The binding site on this ATP-binding protein from Ktedonobacterales posed a problem of mixed chemistry. Its mostly helical surface was crowded with aspartates and glutamates, interspersed with aromatic and aliphatic side chains, so a binder had to cover nonpolar patches without stranding the charges beside them. All structures and changes in binding described here were computed, not measured.

Target sequence: MFPMKKLLIICGISFAGKSTLARALTERFHYPEVDVDEVKYELYGSAIQDEELRPEDWERTYAETDQRIEHYLQAGKSVVDASRYFTKQERELARRIAMSQNAELVTIFVDTPKAVAQQRLLANRENPARRNVTDADFAAILEAMEPPTADEQPLVLPYGEQIEHWIARNISALS

Starting minibinder, 64 residues: MKEYVSFEELLDFFKNNKKMRKLLEELEKEHGEEISTEEFVEAVREHLSSQDIHFVYPALYVLQ

The binder met the site chiefly through helix 4, with further contacts from helix 1, the following loop, the start of helix 2 and the N-terminus. Every substitution was made in the binder, and each mutant was built on and compared with the running best, initially the starting design.

## Mutant 1: positions 13, 17 and 64

The first mutant had valine in place of Phe13, tyrosine in place of Asn17 and lysine in place of Gln64. Phe13, in helix 1, had rested against target Thr87 and Gln89; the two loop residues had only grazed the target. The mutant scored below the starting design. Tyr17 lay against target Glu143 and Ala144, but Val13 lost Thr87, suggesting that the smaller side chain left this patch underfilled.

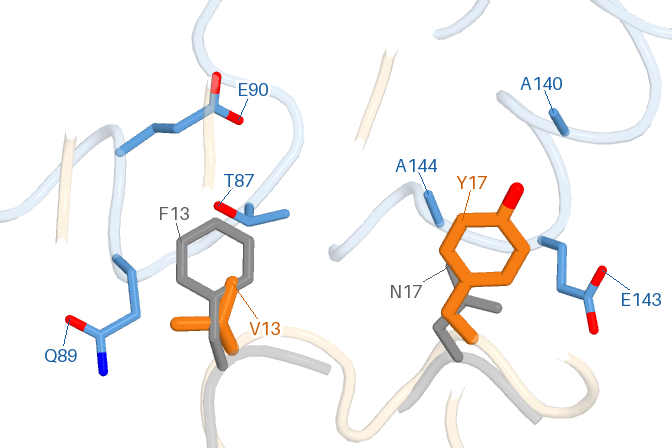
Valine in place of Phe13 and tyrosine in place of Asn17 near target Thr87, Gln89, Glu143 and Ala144, with old side chains gray, new ones orange and target residues blue. In every panel, a dashed line is a polar contact in that particular model; the discussion ignores those that don't recur across predictions.

## Mutant 2: positions 13 and 54

Arginine in place of Phe13 was paired with leucine in place of His54, a helix 4 residue that had hydrogen-bonded to target Asp50 and leaned on target Trp58. The predicted effect was strongly negative. No reliable pose emerged, although a lost aromatic contact and a lost partner for the acid were both plausible causes.

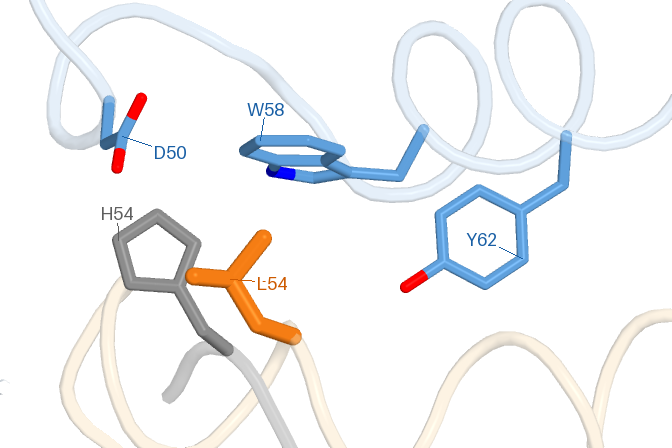
Leucine in place of His54, with target Asp50, Trp58 and Tyr62.

## Mutant 3: positions 12 and 38

Glycine in place of Asp12 removed a side chain that had hydrogen-bonded to target Gln89, while tyrosine in place of Glu38 altered a helix 3 position without stable contacts. Predicted binding was essentially unchanged, and neither was kept. Both new residues only brushed the target, and a new salt bridge from binder Lys15 to target Glu146 may have offset the losses.

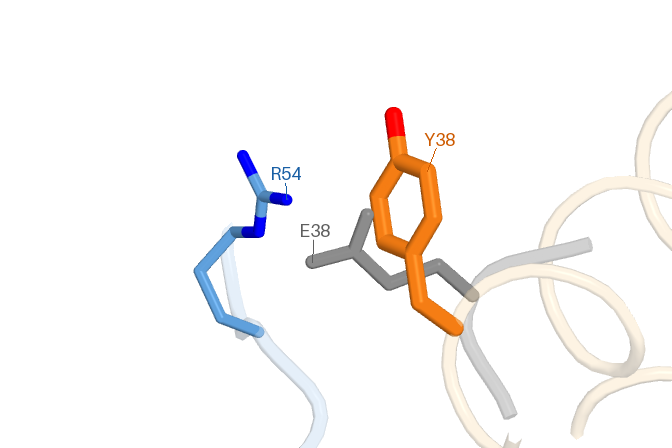
Tyrosine in place of Glu38, beside target Arg54.

## Mutant 4: positions 16 and 19

This mutant carried lysine in place of Asn16, which had hydrogen-bonded to target Glu146, and histidine in place of Lys19, whose backbone had bonded to target Glu143. It scored level with the running best and was set aside. Lys16 lost its hydrogen bond while His19 added one to Glu143, possibly an even trade.

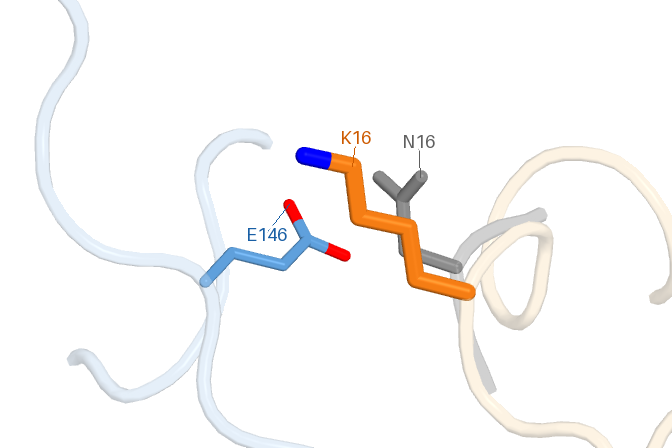
Lysine in place of Asn16, next to target Glu146.

## Mutant 5: positions 13 and 51

Asparagine in place of Phe13 came with valine in place of Gln51, which had stretched from helix 4 across target Asp137, Ala140 and Ile141. The pair was predicted to impair binding. Asn13 retained only target Gln89, and Val51 only Asp137, without the former backbone hydrogen bond. Both were probably too short for their patches.

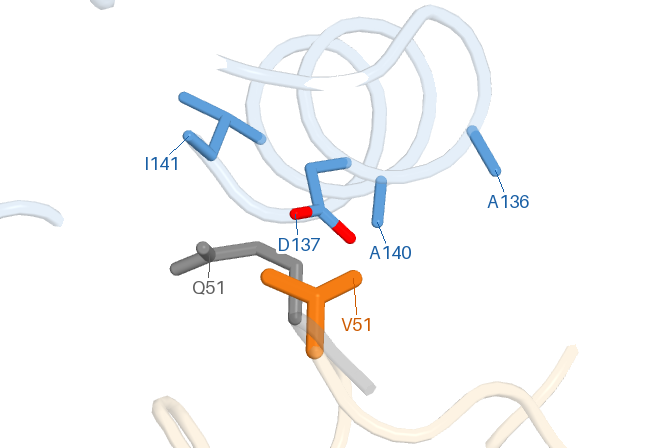
Valine in place of Gln51, facing target Asp137, Ala140 and Ile141.

## Mutant 6: positions 15, 51 and 54

The substitutions were proline in place of Lys15, methionine in place of Gln51 and arginine in place of His54. Lys15 had made no lasting contact, Gln51 had covered target Asp137, Ala140 and Ile141, and His54 had engaged target Asp50 and Trp58. This mutant was predicted to bind more tightly and became the running best.

Arg54 formed salt bridges with target Asp37 and Asp50 and stayed against Trp58, though it approached the like charge of target Lys40. Met51 preserved the glutamine's contacts with a less polar chain, and Pro15 settled against target Glu146. Charge pairing was an attractive explanation, but the three contributions could not be separated.

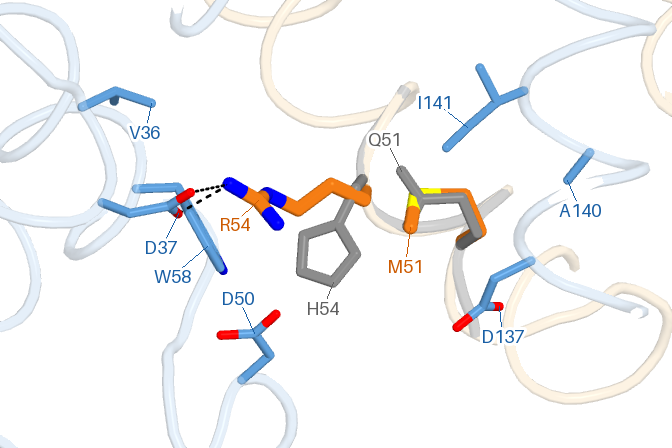
Methionine in place of Gln51 and arginine in place of His54, among target Asp37, Asp50, Trp58, Asp137, Ala140 and Ile141.

## Mutant 7: positions 50 and 55

Helix 4 received arginine in place of Ser50, a hydrogen-bond partner of target Asp137, and tyrosine in place of Phe55, which had nestled against target Phe86, Ile141 and Ala144. The result scored below the running best. Arg50 gave up the bond and lay against target Glu51. Tyr55 kept the ring's contacts, but its hydroxyl may have suited this nonpolar patch poorly.

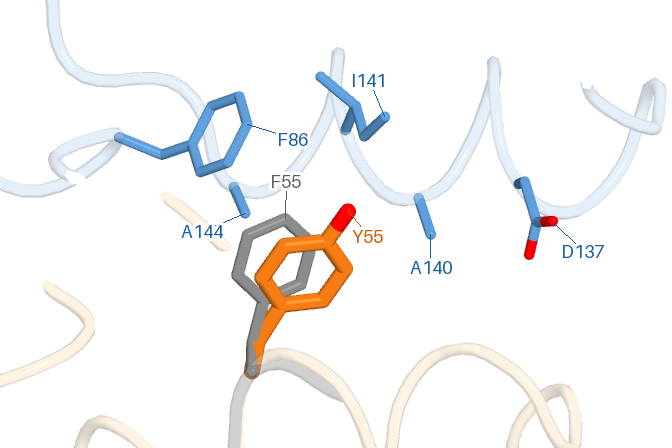
Tyrosine in place of Phe55, with target Phe86, Ala140, Ile141 and Ala144.

## Mutant 8: positions 12 and 15

Glutamate in place of Asp12 accompanied leucine in place of Pro15. The aspartate's backbone had bonded to target Gln89, and the proline had met target Glu146. The predicted effect was negative. Glu12 hardly reached Gln89 and Leu15 had no consistent partner; removing the rigid proline may have loosened the loop.

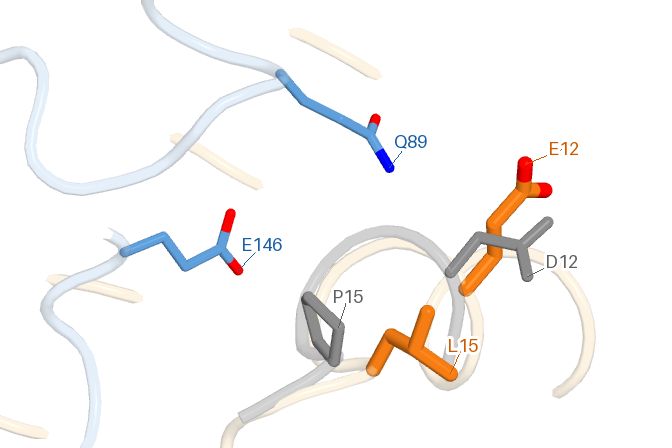
Glutamate in place of Asp12 and leucine in place of Pro15, near target Gln89 and Glu146.

## Mutant 9: positions 1 and 61

This mutant had lysine in place of Met1, which had contacted target Glu59, and serine in place of Tyr61. That helix 4 tyrosine had spanned target Tyr62, Ala63, Asp66 and Leu93, hydrogen-bonding to Asp66. Much weaker binding was predicted. Lys1 disengaged and Ser61 merely skimmed Leu93, so the loss of broad ring packing was a likely contributor.

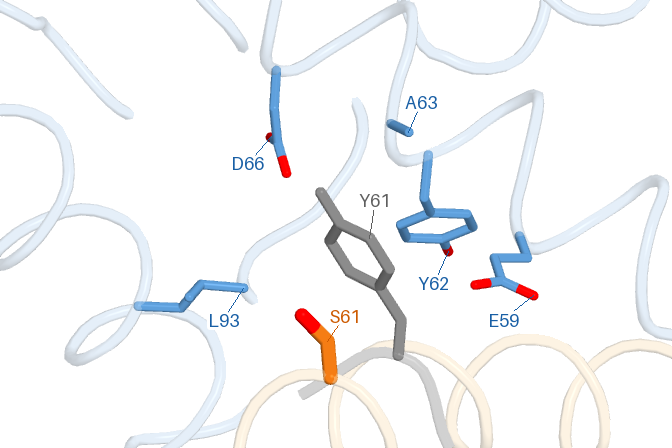
Serine in place of Tyr61, opposite target Tyr62, Ala63, Asp66 and Leu93.

## Mutant 10: positions 12 and 19

Tyrosine in place of Asp12 and glutamine in place of Lys19 changed residues whose backbones had bonded to target Gln89 and Glu143, respectively. Together they were predicted to impair binding. Both bonds disappeared, and the packing of Tyr12 on Gln89 apparently did not compensate.

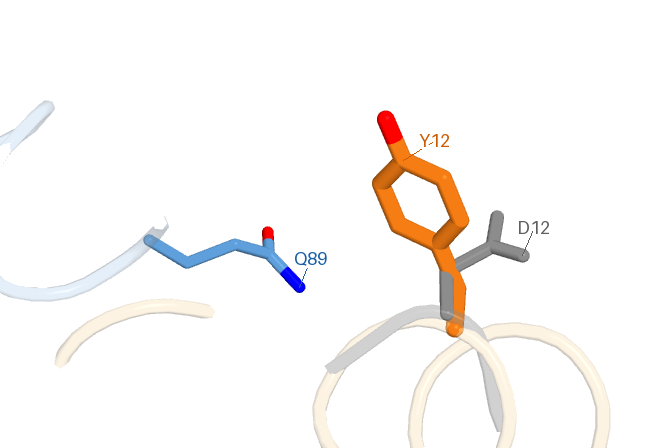
Tyrosine in place of Asp12, beside target Gln89.

## Mutant 11: positions 45, 54 and 61

Aspartate in place of Arg45, valine in place of Arg54 and glutamine in place of Tyr61 were tested together. Arg45, in helix 3, had grazed target Glu51 and Leu53; the others had made the salt bridges and ring contacts described above. The mutant scored far below the running best. Asp45 made no stable contact, Val54 could form no salt bridge and Gln61 retained only target Leu93. Making the binder more negative against an acidic surface probably added to the cost.

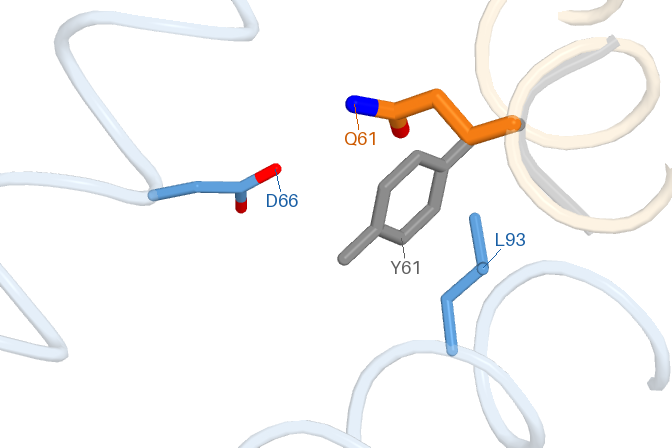
Glutamine in place of Tyr61 near target Asp66 and Leu93, with the old binder superimposed on the new pose.

## Mutant 12: positions 16 and 55

Histidine in place of Asn16, by then only lightly touching target Glu143, Met145 and Glu146, was combined with asparagine in place of Phe55, from the nonpolar patch around target Ile141. The mutant was predicted to bind more weakly. His16 rested on Glu146, but Asn55 scarcely met its patch, as might be expected of a small polar amide.

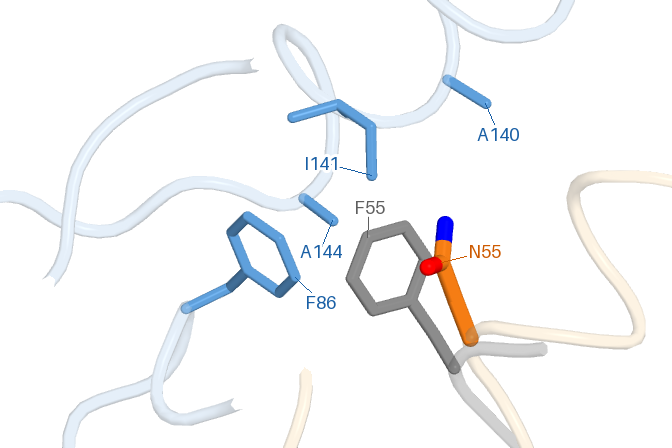
Asparagine in place of Phe55, facing target Phe86, Ala140, Ile141 and Ala144.

## Mutant 13: positions 1, 57 and 64

Here the binder had aspartate in place of Met1, leucine in place of Tyr57 and histidine in place of Gln64. Tyr57 had covered target Pro55, Trp58 and Tyr62 from helix 4, while Met1 and, faintly, Gln64 had touched target Glu59. The predicted effect was strongly negative. Both terminal residues disengaged and Leu57 lost Pro55. Reduced packing and repulsion between Asp1 and Glu59 could each have contributed.

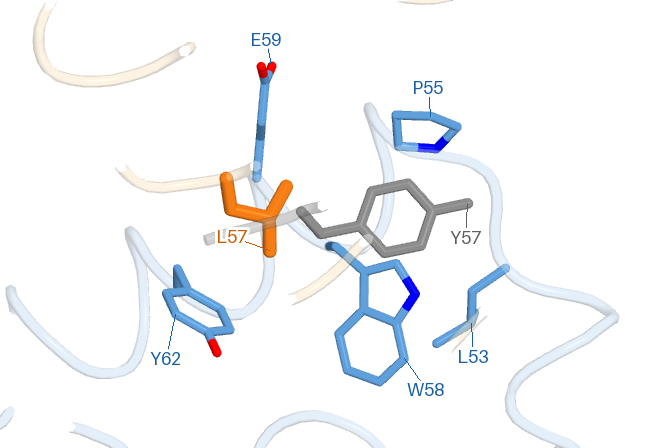
Leucine in place of Tyr57, with target Pro55, Trp58 and Tyr62.

## Mutant 14: positions 13, 17 and 63

Arginine in place of Phe13 returned, now with serine in place of Asn17 and isoleucine in place of Leu63. Phe13 had covered target Thr87 and Gln89, Asn17 had lain against target Glu143 and Ala144, and Leu63 had brushed Gln89. The combination was predicted to impair binding severely. As in mutant 2, no dependable pose was found, casting suspicion on the shared Arg13 without isolating it.

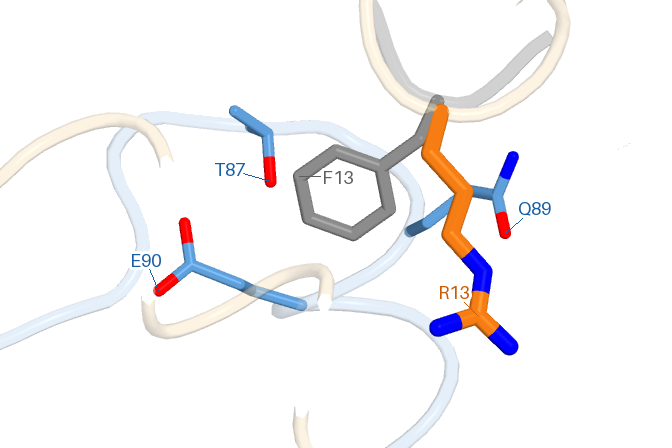
Arginine in place of Phe13 near target Thr87, Gln89 and Glu90, with the mutant superimposed on the earlier design's pose.

## Mutant 15: positions 55 and 57

Tyrosine in place of Phe55 and histidine in place of Tyr57 altered the rings facing the target's Ile141 and Trp58 patches, respectively. This mutant scored far below the running best. Its pose was too uncertain for contacts to explain the result, though greater polarity at two packing positions may have been responsible.

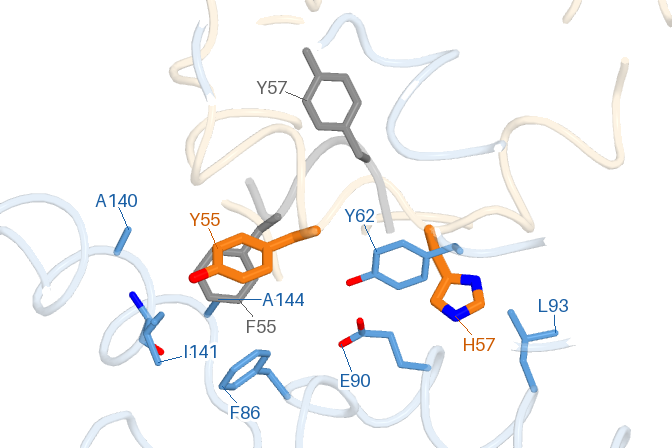
Tyrosine in place of Phe55 and histidine in place of Tyr57, with target Tyr62, Phe86, Ile141 and Ala144.

## Mutant 16: positions 58 and 62

Threonine in place of Pro58 and isoleucine in place of Val62 both fell in helix 4. The proline had packed against target Tyr62 and Glu90, and the valine against target Gln89, Glu90 and Leu93. The pair was predicted to improve binding and was carried forward.

Thr58 kept the proline's contacts and added a hydrogen bond to target Trp58, while Ile62 remained on Glu90 and Leu93. Binder Asn16 and Asn17 also gained bonds to the target backbone, although backbone bonds from binder Met1 and Asp12 were lost. The threonine's hydroxyl, a more regular helix without proline, or the isoleucine's extra bulk could have supplied the gain.

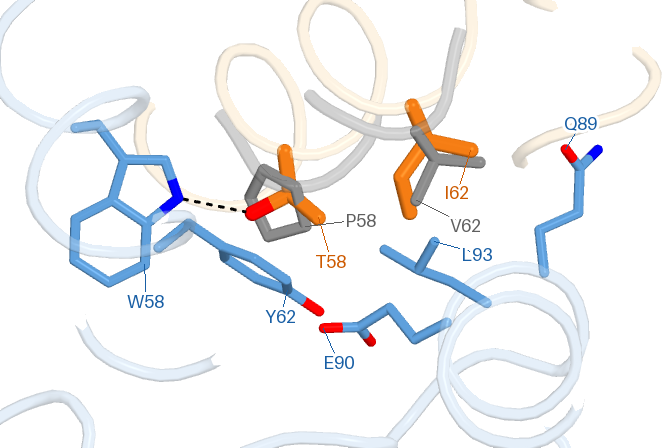
Threonine in place of Pro58 and isoleucine in place of Val62, against target Trp58, Tyr62, Glu90 and Leu93.

## Mutant 17: positions 15 and 54

Glutamate in place of Pro15 changed the residue resting on target Glu146, and glycine in place of Arg54 removed the partner of target Asp37 and Asp50. The mutant was predicted to bind more weakly. Glu15 made no lasting contact, perhaps repelled by Glu146, and Gly54 only grazed target Trp58. The missing salt bridges probably mattered.

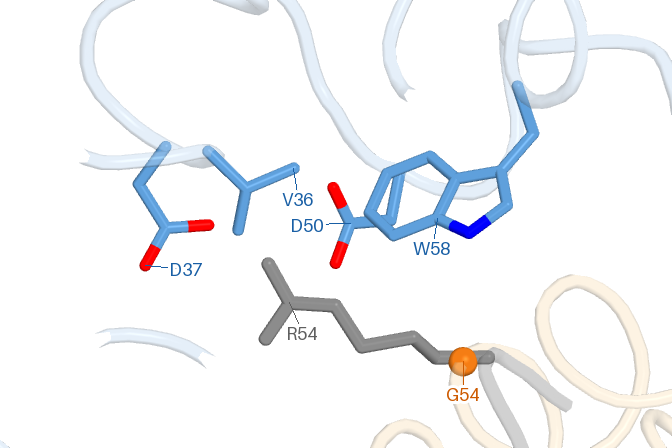
Glycine in place of Arg54, with target Asp37, Asp50 and Trp58.

## Mutant 18: positions 12 and 55

Glutamate in place of Asp12, now in only slight contact with target Gln89, was paired with leucine in place of Phe55, which had met target Phe86, Ile141 and Ala144. The predicted effect was positive, and this became the running best. Glu12 remained peripheral, and Leu55 kept Ile141 and Ala144 but lost Phe86. The contacts did not explain the gain, although leucine, unlike tyrosine or asparagine, kept the position wholly nonpolar.

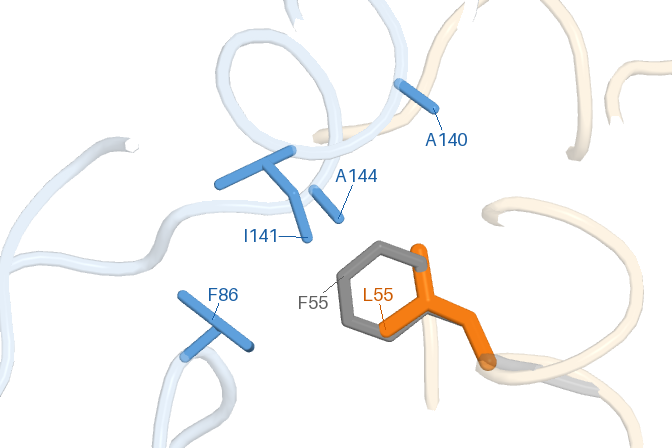
Leucine in place of Phe55, facing target Phe86, Ala140, Ile141 and Ala144.

## Mutant 19: positions 13, 58 and 62

This mutant combined leucine in place of Phe13, valine in place of Thr58 and methionine in place of Ile62. Phe13 had covered target Thr87 and Gln89, Thr58 had bonded to target Trp58, and Ile62 had packed against target Glu90 and Leu93. It scored far below the running best. Leu13 lost Thr87 and Val58, lacking a hydroxyl, lost the hydrogen bond, while Met62 added target Gln89. Binder Arg54 also lost its salt bridge to target Asp50, suggesting that the disturbance spread along the interface.

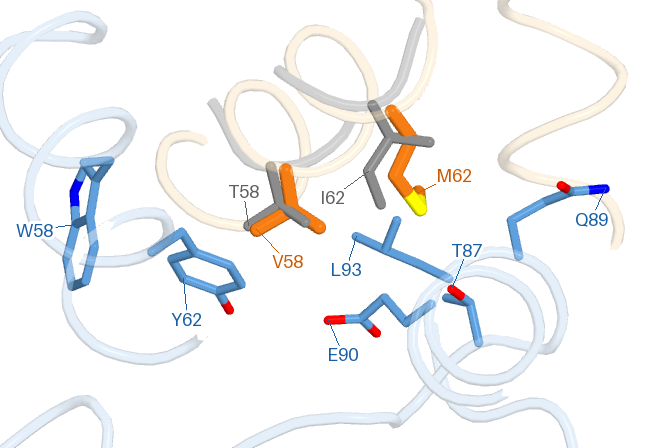
Valine in place of Thr58 and methionine in place of Ile62, with target Trp58, Tyr62, Gln89, Glu90 and Leu93.

## The overall best design

Mutant 18 was the overall best, carrying Glu12, Pro15, Met51, Arg54, Leu55, Thr58 and Ile62. It scored far above the starting design, and its interface was predicted with confidence.

Final sequence: MKEYVSFEELLEFFPNNKKMRKLLEELEKEHGEEISTEEFVEAVREHLSSMDIRLVYTALYILQ

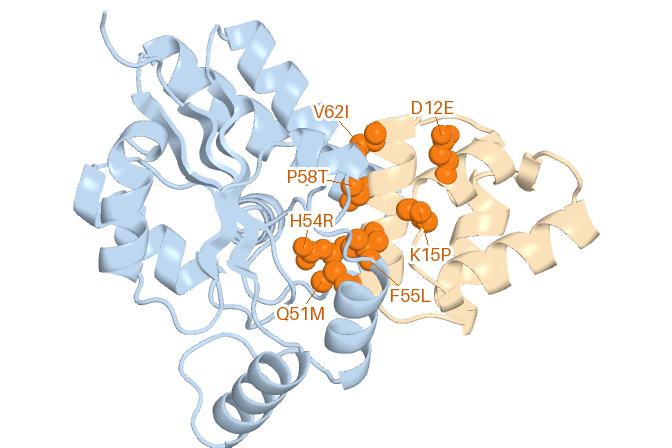
The final complex, with the target pale blue, the binder pale orange and side chains that differ from the start as orange spheres.

## What the predictions favored

Because substitutions always came in groups, the preferences at single positions were inferences. Helix 4 carried most of the interface. The predictions favored arginine at binder position 54 to pair with target Asp37 and Asp50, a long methionine at 51 across target Asp137, Ala140 and Ile141, and a nonpolar leucine at 55 against Ile141 and Ala144. They also favored threonine at 58, bonding to target Trp58, together with isoleucine at 62 against target Glu90 and Leu93.

Three aromatic binder residues appeared worth keeping: Phe13 on target Thr87 and Gln89, Tyr57 on target Pro55 and Trp58, and Tyr61 on target Tyr62. Every mutant that replaced one scored lower. In the loop, proline at 15 suited the edge by target Glu146, whereas positions 12, 16 and 38 seemed more tolerant.

The predictions argued against shrinking those rings, shortening residue 51, placing polar groups at 55, stripping the charge or hydrogen bonding from 54, and adding acids at 1, 15 or 45 opposite the target's carboxylates.